# Antibody Fv against a Nocardia helix-turn-helix transcriptional regulator

Target sequence: MEVADEQSPDVQWRSRKQVAEFFGVPEQTLAQWAYKKTGPRFYRIGRYTRYKLSDCISWAEQQQTGGTEPM

Starting Fv: VH: EVQLVESGGGLVKPGGSLRLSCAASGFTFSSYSMSWVRQTPEKRLEWVATIIAEDGTTYFPDSVQGRFTISRDNAKNSLYLQMNSLRAEDTAVYYCARIDTPSNIFGMDSWGQGTTVTVSS VL: DIVMTQTPLSLSVTPGQPASISCKSSQSLVKPNTIIVLNWYLQKPGQSPQLLIYLVSNRFSGVPDRFSGSGSGTDFTLKISRVEAEDVGVYYCLQASYDTDTFGGGTKVEIK

Folding the sequences together gives this model.
């Protein structure tokens, strides 16, 4: 995989929608996790929420087996 | 080519109303948050309104809160600003701008040419 | 509301010389788990504003590398290492780190 240009936006940023799709959960679930501070680390960029993909992966790898997926 | 074309400006008396339109082309309109920014006769830039692409949430400064409404029609690639209870200090050139959140720039990377609103007796 | 104060109000520069524009916020733009949204725009004579620098220090596509942005907290700076004739116009900073966006008052850059 080619490394991104220094002048390019960081390609590892993900929106809440993109992270929800990555985890297979509703966006509302991520919103609740963000409010309760129990989900992946997120950043506020003005009015917008973004995640680093690496933080999402690290968070998922640290979760205990047996979590309940929203239906 | 990205294009934003404002229309609907004109002369209006204090207390009147005016509706501005912005026609967008050359990009996936529904993916971009949009803003209105005005430039006063003194050449100051003032942010007027933002509508968020993801959820349609709107934001306004106190100076126009309750008087101005921002809306969009994604099927028509159009952005609107409804201005009510207009005051002399609302006299400005009104720009439509897109906010490049899809590329994670979070800046107004395309602006229209502006439409002039004059509020005078 | 957050006030953005730009200095100087105008700047007359010999071509090829550096220029520096300051933008100061009335309160810190640093918050936990946030990215500062402080952008710079140029409005050339007779044109609409155009984006130069986003998120404090990133050059927008097509912006020459003689432009650089820096700062944190309340103090932000735009530098032009070698001013050229095409750089004339009014420069504005914009903070969008809060729910309201505020522009600086502008700095007019001229060639003398």
């Amino acid at each position: 995989m080619e490394v991104a240009d220094e002048q390019s936006p960081d390609v590892q940023w993900r929106s809440r929608k993109q992270v929800a799709e990555f985890f297979g959960v509703p966006e509302q679930t991520l919103a609740q996790w963000a409010y309760k501070k129990t989900g992946p680390r997120f950043y506020r960029i003005g009015r917008y929420t973004r995640y680093k993909l690496s933080d999402c992966i690290s968070w998922a790898e640290q979760q205990q087996t047996g979590g309940t997926e929203p239906m | 080519e990205v294009q934003l074309v404002e229309s609907g400006g004109g002369l209006v008396k204090p207390g009147g109303s005016l509706r501005l339109s912005c026609a967008a082309s050359g990009f996936t309109f529904s993916s971009y948050s949009m803003s209105w920014v005005r430039q006063t006769p003194e050449k100051r830039l003032e942010w007027v309104a933002t509508i968020i692409a993801e959820d349609g949430t709107t934001y306004f400064p106190d100076s126009v809160q309750g008087r101005f409404t921002i809306s969009r029609d994604n099927a028509k690639n159009s952005l609107y600003l409804q201005m009510n209870s207009l005051r002399a200090e609302d006299t400005a050139v009104y720009y439509c701008a897109r906010i490049d959140t899809p590329s994670n720039i979070f800046g107004m990377d395309s602006w229209g040419q502006g439409t002039t609103v004059t509020v005078s007796s | 509301d957050i006030v953005m104060t730009q200095t100087p109000l105008s700047l007359s520069v010999t071509p090829g010389q550096p220029a520096s524009i300051s933008c100061k916020s009335s309160q810190s733009l640093v918050k936990p788990n946030t990215i500062i949204v402080l952008n710079w725009y140029l409005q050339k004579p007779g044109q609409s504003p155009q984006l130069l620098i986003y998120l404090v220090s990133n050059r927008f596509s097509g912006v020459p590398d003689r432009f650089s942005g820096s700062g944190s907290g309340t103090d932000f700076t735009l530098k032009i290492s070698r001013v050229e004739a095409e750089d004339v116009g009014v420069y504005y900073c914009l903070q969008a780190s809060y729910d309201t966006d505020t522009f600086g008052g502008g700095t007019k850059v001229e060639i003398k």

Binder residues are marked HC (heavy chain) or LC (light chain) and numbered sequentially along each chain. Unmarked residues belong to the target. All structures and binding effects here are computed, not measured.

The site centres on R41 to R50, where two strands flank a loop containing G46 and R47. LC N33 and LC I35 form backbone hydrogen bonds with R44, while HC F106 rests against I45, Y48 and R50. HC I52 and HC Y59 lie against R47, which also forms a salt bridge with LC D101.

Each mutant is compared with the baseline, the best design up to that point.

## The arginines R47 and R41

With HC Y59F and LC D101T, the modelled interface deteriorates. The mutant has no reliable pose, so its contacts cannot be read. Both original residues touch R47, and removing a salt bridge seems a likelier cause than removing the tyrosine hydroxyl.

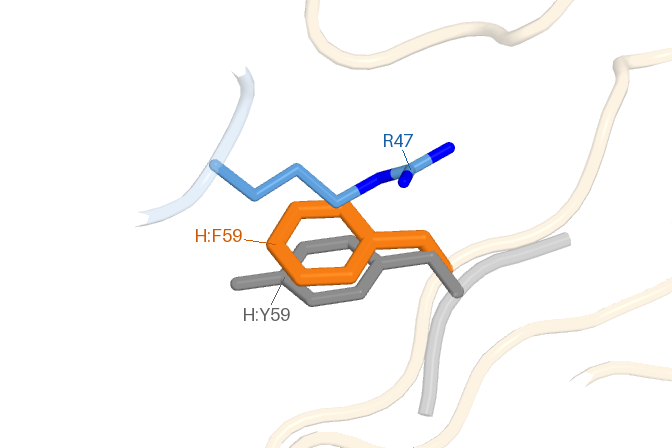
HC Y59F beside R47, with the old side chain gray, the new one orange and the target blue. Only one of the repeated predictions is pictured each time, with dashes for its possible hydrogen bonds; the text counts only contacts that most of the models share.

LC N33R with LC S97N leaves the modelled interface about level. The arginine keeps the backbone bond to R44 and packs against R41 and Y43, but trades a hydrogen bond to R41 for a close approach of like charges. Gains, including new contacts with E6 and Q7, may cancel losses. LC 97 only grazes G46 either way, and the baseline stays.

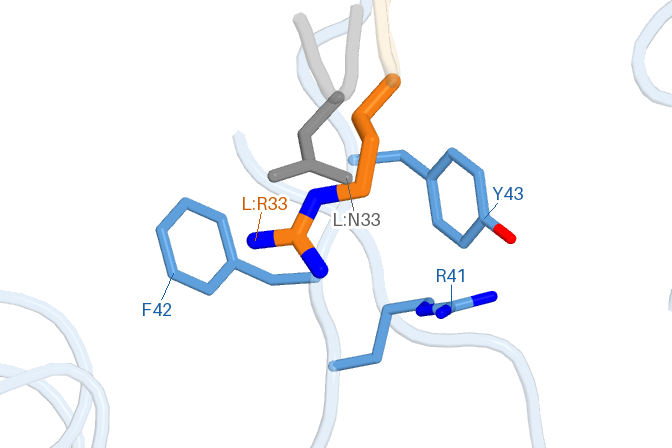
LC N33R with R41, F42 and Y43.

## CDR-H3 and the strand face

The modelled interface deteriorates under HC N104S and LC N58Y. Serine still touches W13 but lacks the asparagine's hydrogen bond to R50. The tyrosine newly reaches Q7, S8 and P9, apparently without enough benefit to rescue the pair.

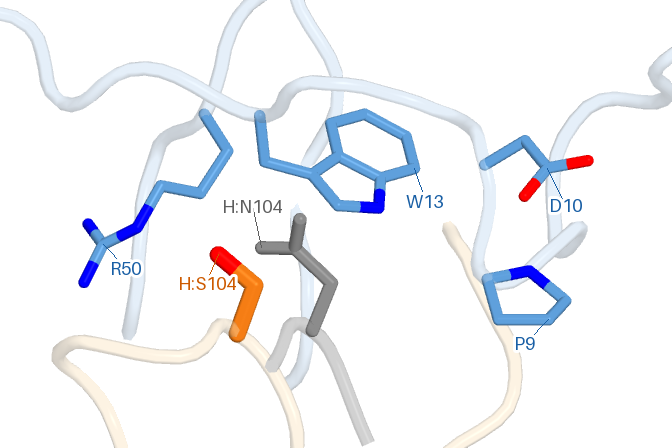
HC N104S with P9, D10, W13 and R50.

Pairing HC F106M with LC S97F also makes the modelled interface deteriorate. Methionine meets the same I45, Y48 and R50, though a flexible chain may fit them less snugly than a flat ring. LC F97 finds no lasting contact.

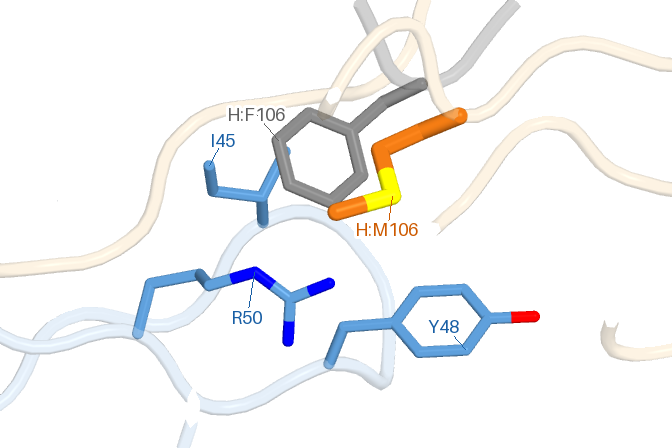
HC F106M with I45, Y48 and R50.

HC I105L and HC F106V together bring a deterioration in the modelled interface. HC 105 has no stable contact before or after. The short valine keeps I45 and Y48 but no longer reaches R50, and HC T101 loses its backbone bond to that arginine. Thinner coverage of R50 is a plausible cause.

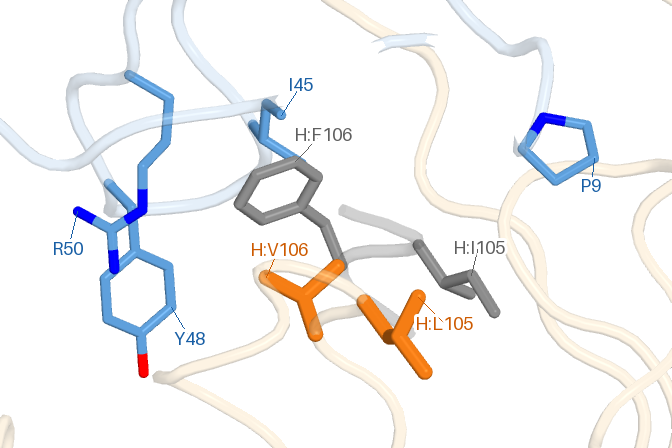
HC F106V and HC I105L with P9, I45, Y48 and R50.

## The light chain along the central loop

With LC I35V and LC Y98P, the modelled interface improves. Valine retains I45 and the backbone bond to R44, and touches E6 and W13 in place of Y43. Where tyrosine only brushed R47, proline packs against G46 and hydrogen-bonds to R47 through its backbone. LC I36, LC L55 and LC N58 gain hydrogen bonds to Q7, although LC T34 slips off R44. The smaller side chains may allow a closer fit, but their contributions cannot be separated. Both changes enter the baseline.

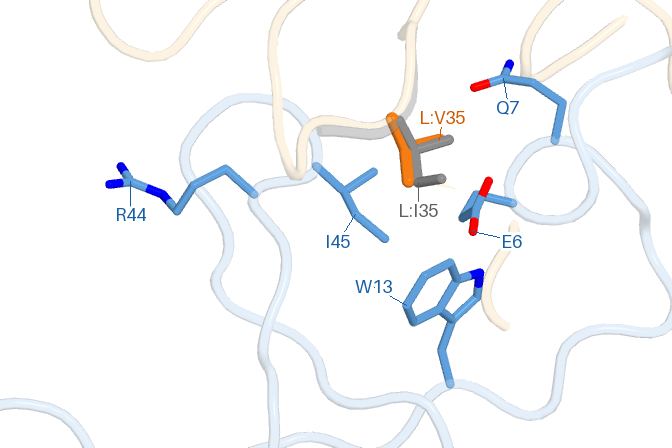
LC I35V with E6, Q7, W13, R44 and I45, the old binder overlaid on the new pose.

## The heavy chain around R47 and Y48

HC I52E plus HC Y59K causes the modelled interface to deteriorate. Glutamate keeps the isoleucine's packing and adds a salt bridge to R47 and a hydrogen bond to Y48. Lysine, however, replaces packing against R47 with a nearby positive charge, and LC D99 loses its backbone bond there. Repulsion may outweigh the new bonds.

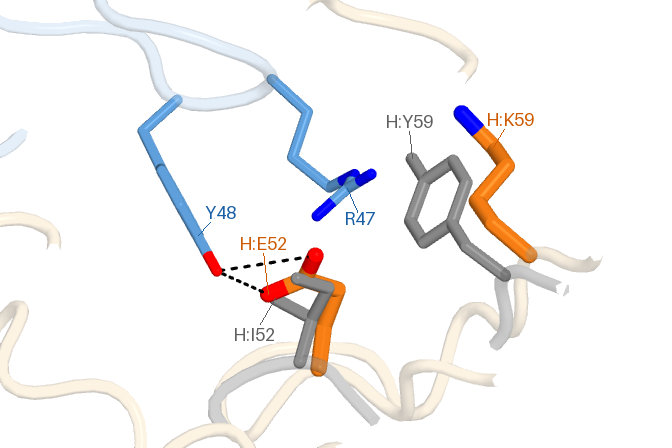
HC I52E and HC Y59K with R47 and Y48.

Given HC T50E and HC N104W, the modelled interface deteriorates sharply. Glutamate turns a glancing contact into a salt bridge with R47 and bonds to Y48, while tryptophan adds I45 to the W13 contact. Meanwhile LC V35 loses E6 and W13, and LC I36 loses its bond to Q7. The bulky ring may crowd the light chain, or the glutamate may be costly to bury.

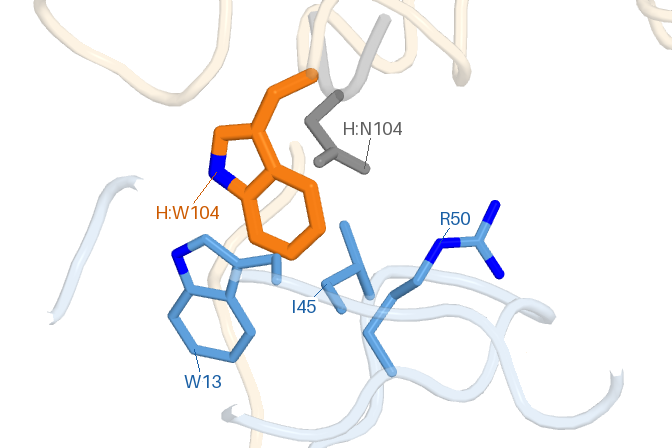
HC N104W with W13, I45 and R50.

The modelled interface improves with HC T101L and LC D99N, and both are carried forward. Leucine packs against Y48 as threonine did, perhaps offering the ring a better nonpolar surface. Asparagine gives up the aspartate's backbone bond to R47 and only skims it. The contacts alone do not explain the gain.

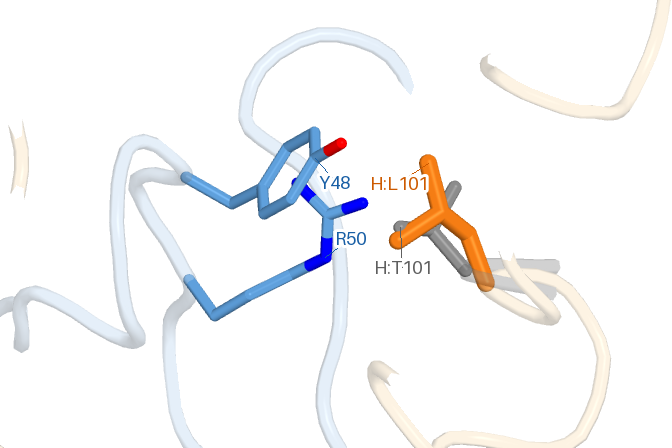
HC T101L with Y48 and R50.

## The light chain and the target's N-terminal segment

LC I36L with LC V56I makes the modelled interface deteriorate. LC I56 packs against Q7, which valine hardly reached, but the backbone bonds from LC 36 and LC L55 to Q7 disappear. Even conservative changes seem able to disturb this arrangement.

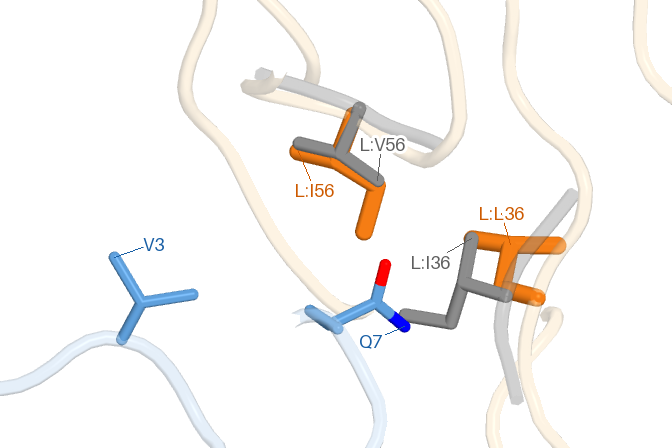
LC V56I and LC I36L with V3 and Q7.

A large deterioration in the modelled interface follows LC Y54W and LC N58D. Asparagine bonded to the Q7 backbone and rested on P9, which the framework tyrosine grazed. Neither replacement holds a contact, and LC I36 lets go of Q7, although CDR-H3 gains contacts with W13. Aspartate lacks the amide's hydrogen-bond donor and may also be repelled by this acidic segment.

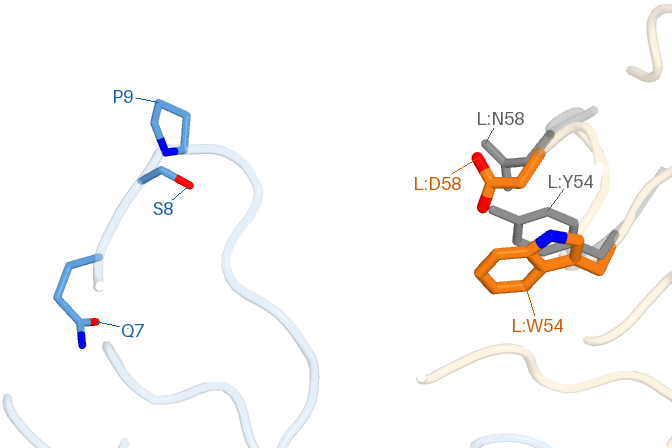
LC N58D and LC Y54W with Q7, S8 and P9.

For LC T34K with LC L55D, the modelled interface deteriorates severely, and no dependable pose emerges. In the baseline, LC T34 skims Y43 and R44, and the LC L55 backbone bonds to Q7. Lysine near an arginine, or a charge replacing leucine, could each be responsible.

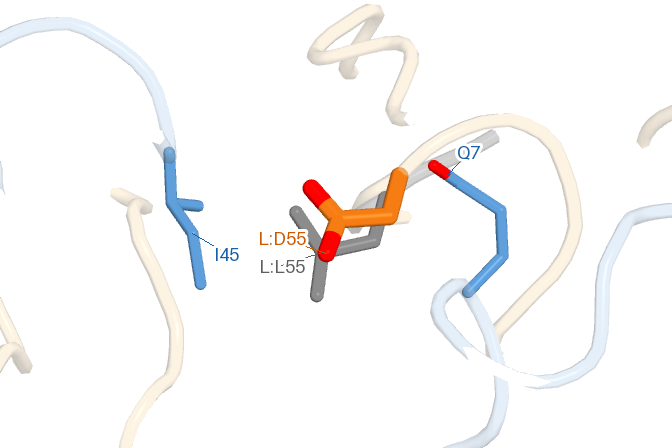
LC L55D with Q7 and I45, the mutant overlaid on the baseline pose.

## Side chains around I45, Y48 and R50

HC T50H and HC F106Y leave the modelled interface in a deteriorated state. Histidine bonds to R47 and Y48, which threonine scarcely touched. Tyrosine preserves the phenylalanine's packing and adds a hydrogen bond to R50. HC S33 loses its packing on Y48 and LC V35 its packing on Y43, but the contacts offer no clear explanation.

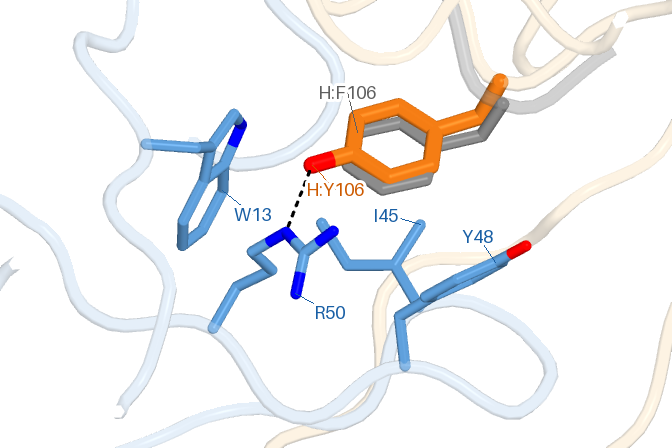
HC F106Y with W13, I45, Y48 and R50.

With LC L55Y and LC S57Y, the modelled interface deteriorates markedly. LC Y55 keeps the backbone bond to Q7 and reaches I45, while LC Y57 packs against V3 and Q7, where serine only brushed V3. The same HC S33 and LC V35 contacts are lost. The rings may be too bulky for the surrounding fit.

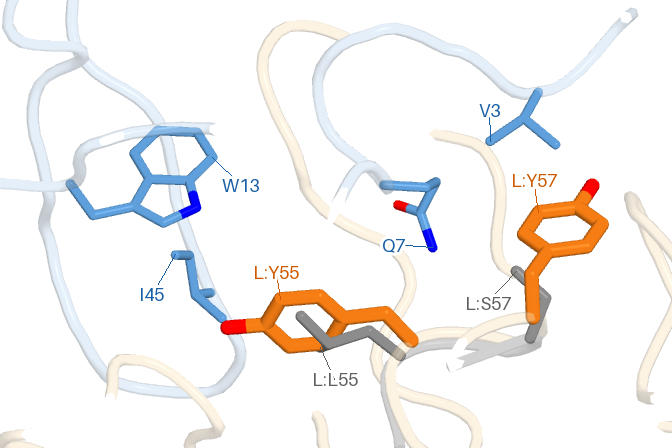
LC L55Y and LC S57Y with V3, Q7, W13 and I45.

Under HC E54V and LC S97D, the modelled interface deteriorates. The baseline glutamate forms a salt bridge with R50, whereas valine makes no stable contact. LC D97, like serine, merely grazes G46 and R47. LC N99 gains a backbone bond to R47, but the lost charge pair probably matters more.

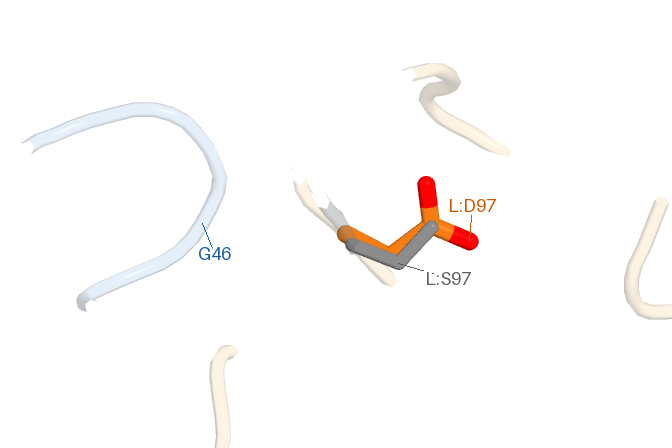
LC S97D beside G46.

## What the target wants

The best design carries HC T101L with LC I35V, LC Y98P and LC D99N. Its modelled interface is greatly improved over the start, and is predicted with moderate confidence.

Final Fv: VH: EVQLVESGGGLVKPGGSLRLSCAASGFTFSSYSMSWVRQTPEKRLEWVATIIAEDGTTYFPDSVQGRFTISRDNAKNSLYLQMNSLRAEDTAVYYCARIDLPSNIFGMDSWGQGTTVTVSS VL: DIVMTQTPLSLSVTPGQPASISCKSSQSLVKPNTVIVLNWYLQKPGQSPQLLIYLVSNRFSGVPDRFSGSGSGTDFTLKISRVEAEDVGVYYCLQASPNTDTFGGGTKVEIK

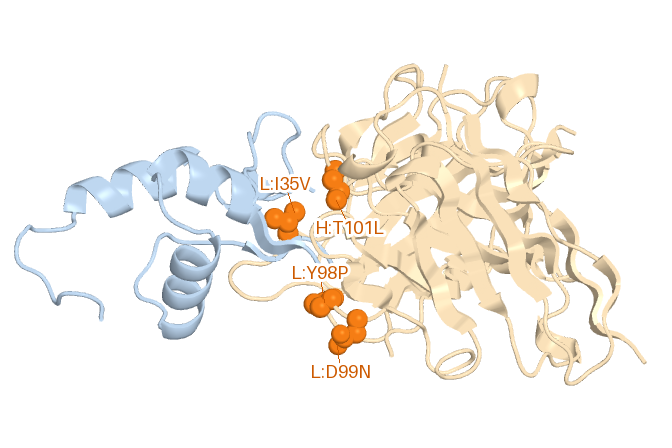
The final complex, with the target pale blue, the binder pale orange and side chains that differ from the start as orange spheres.

Every mutant carries paired changes, so preferences at single positions are inferences. The predictions favor nonpolar packing on I45 and Y48, with phenylalanine at HC 106, leucine at HC 101 and valine at LC 35. They favor acidic partners for the arginines, LC D101 for R47 and HC E54 for R50, with HC I52 and HC Y59 packed against R47.

Backbone hydrogen bonds carry much of the rest: LC N33 and LC V35 to R44, LC P98 to R47, and LC I36 and LC L55 to Q7. A neutral amide at LC 58 suits the Q7 backbone.

The predictions argue against a positive charge at HC 59, acids at LC 55 or LC 58, and larger rings at HC 104 or around CDR-L2. Extra contacts are no guarantee of a gain, especially when established ones are lost along the way.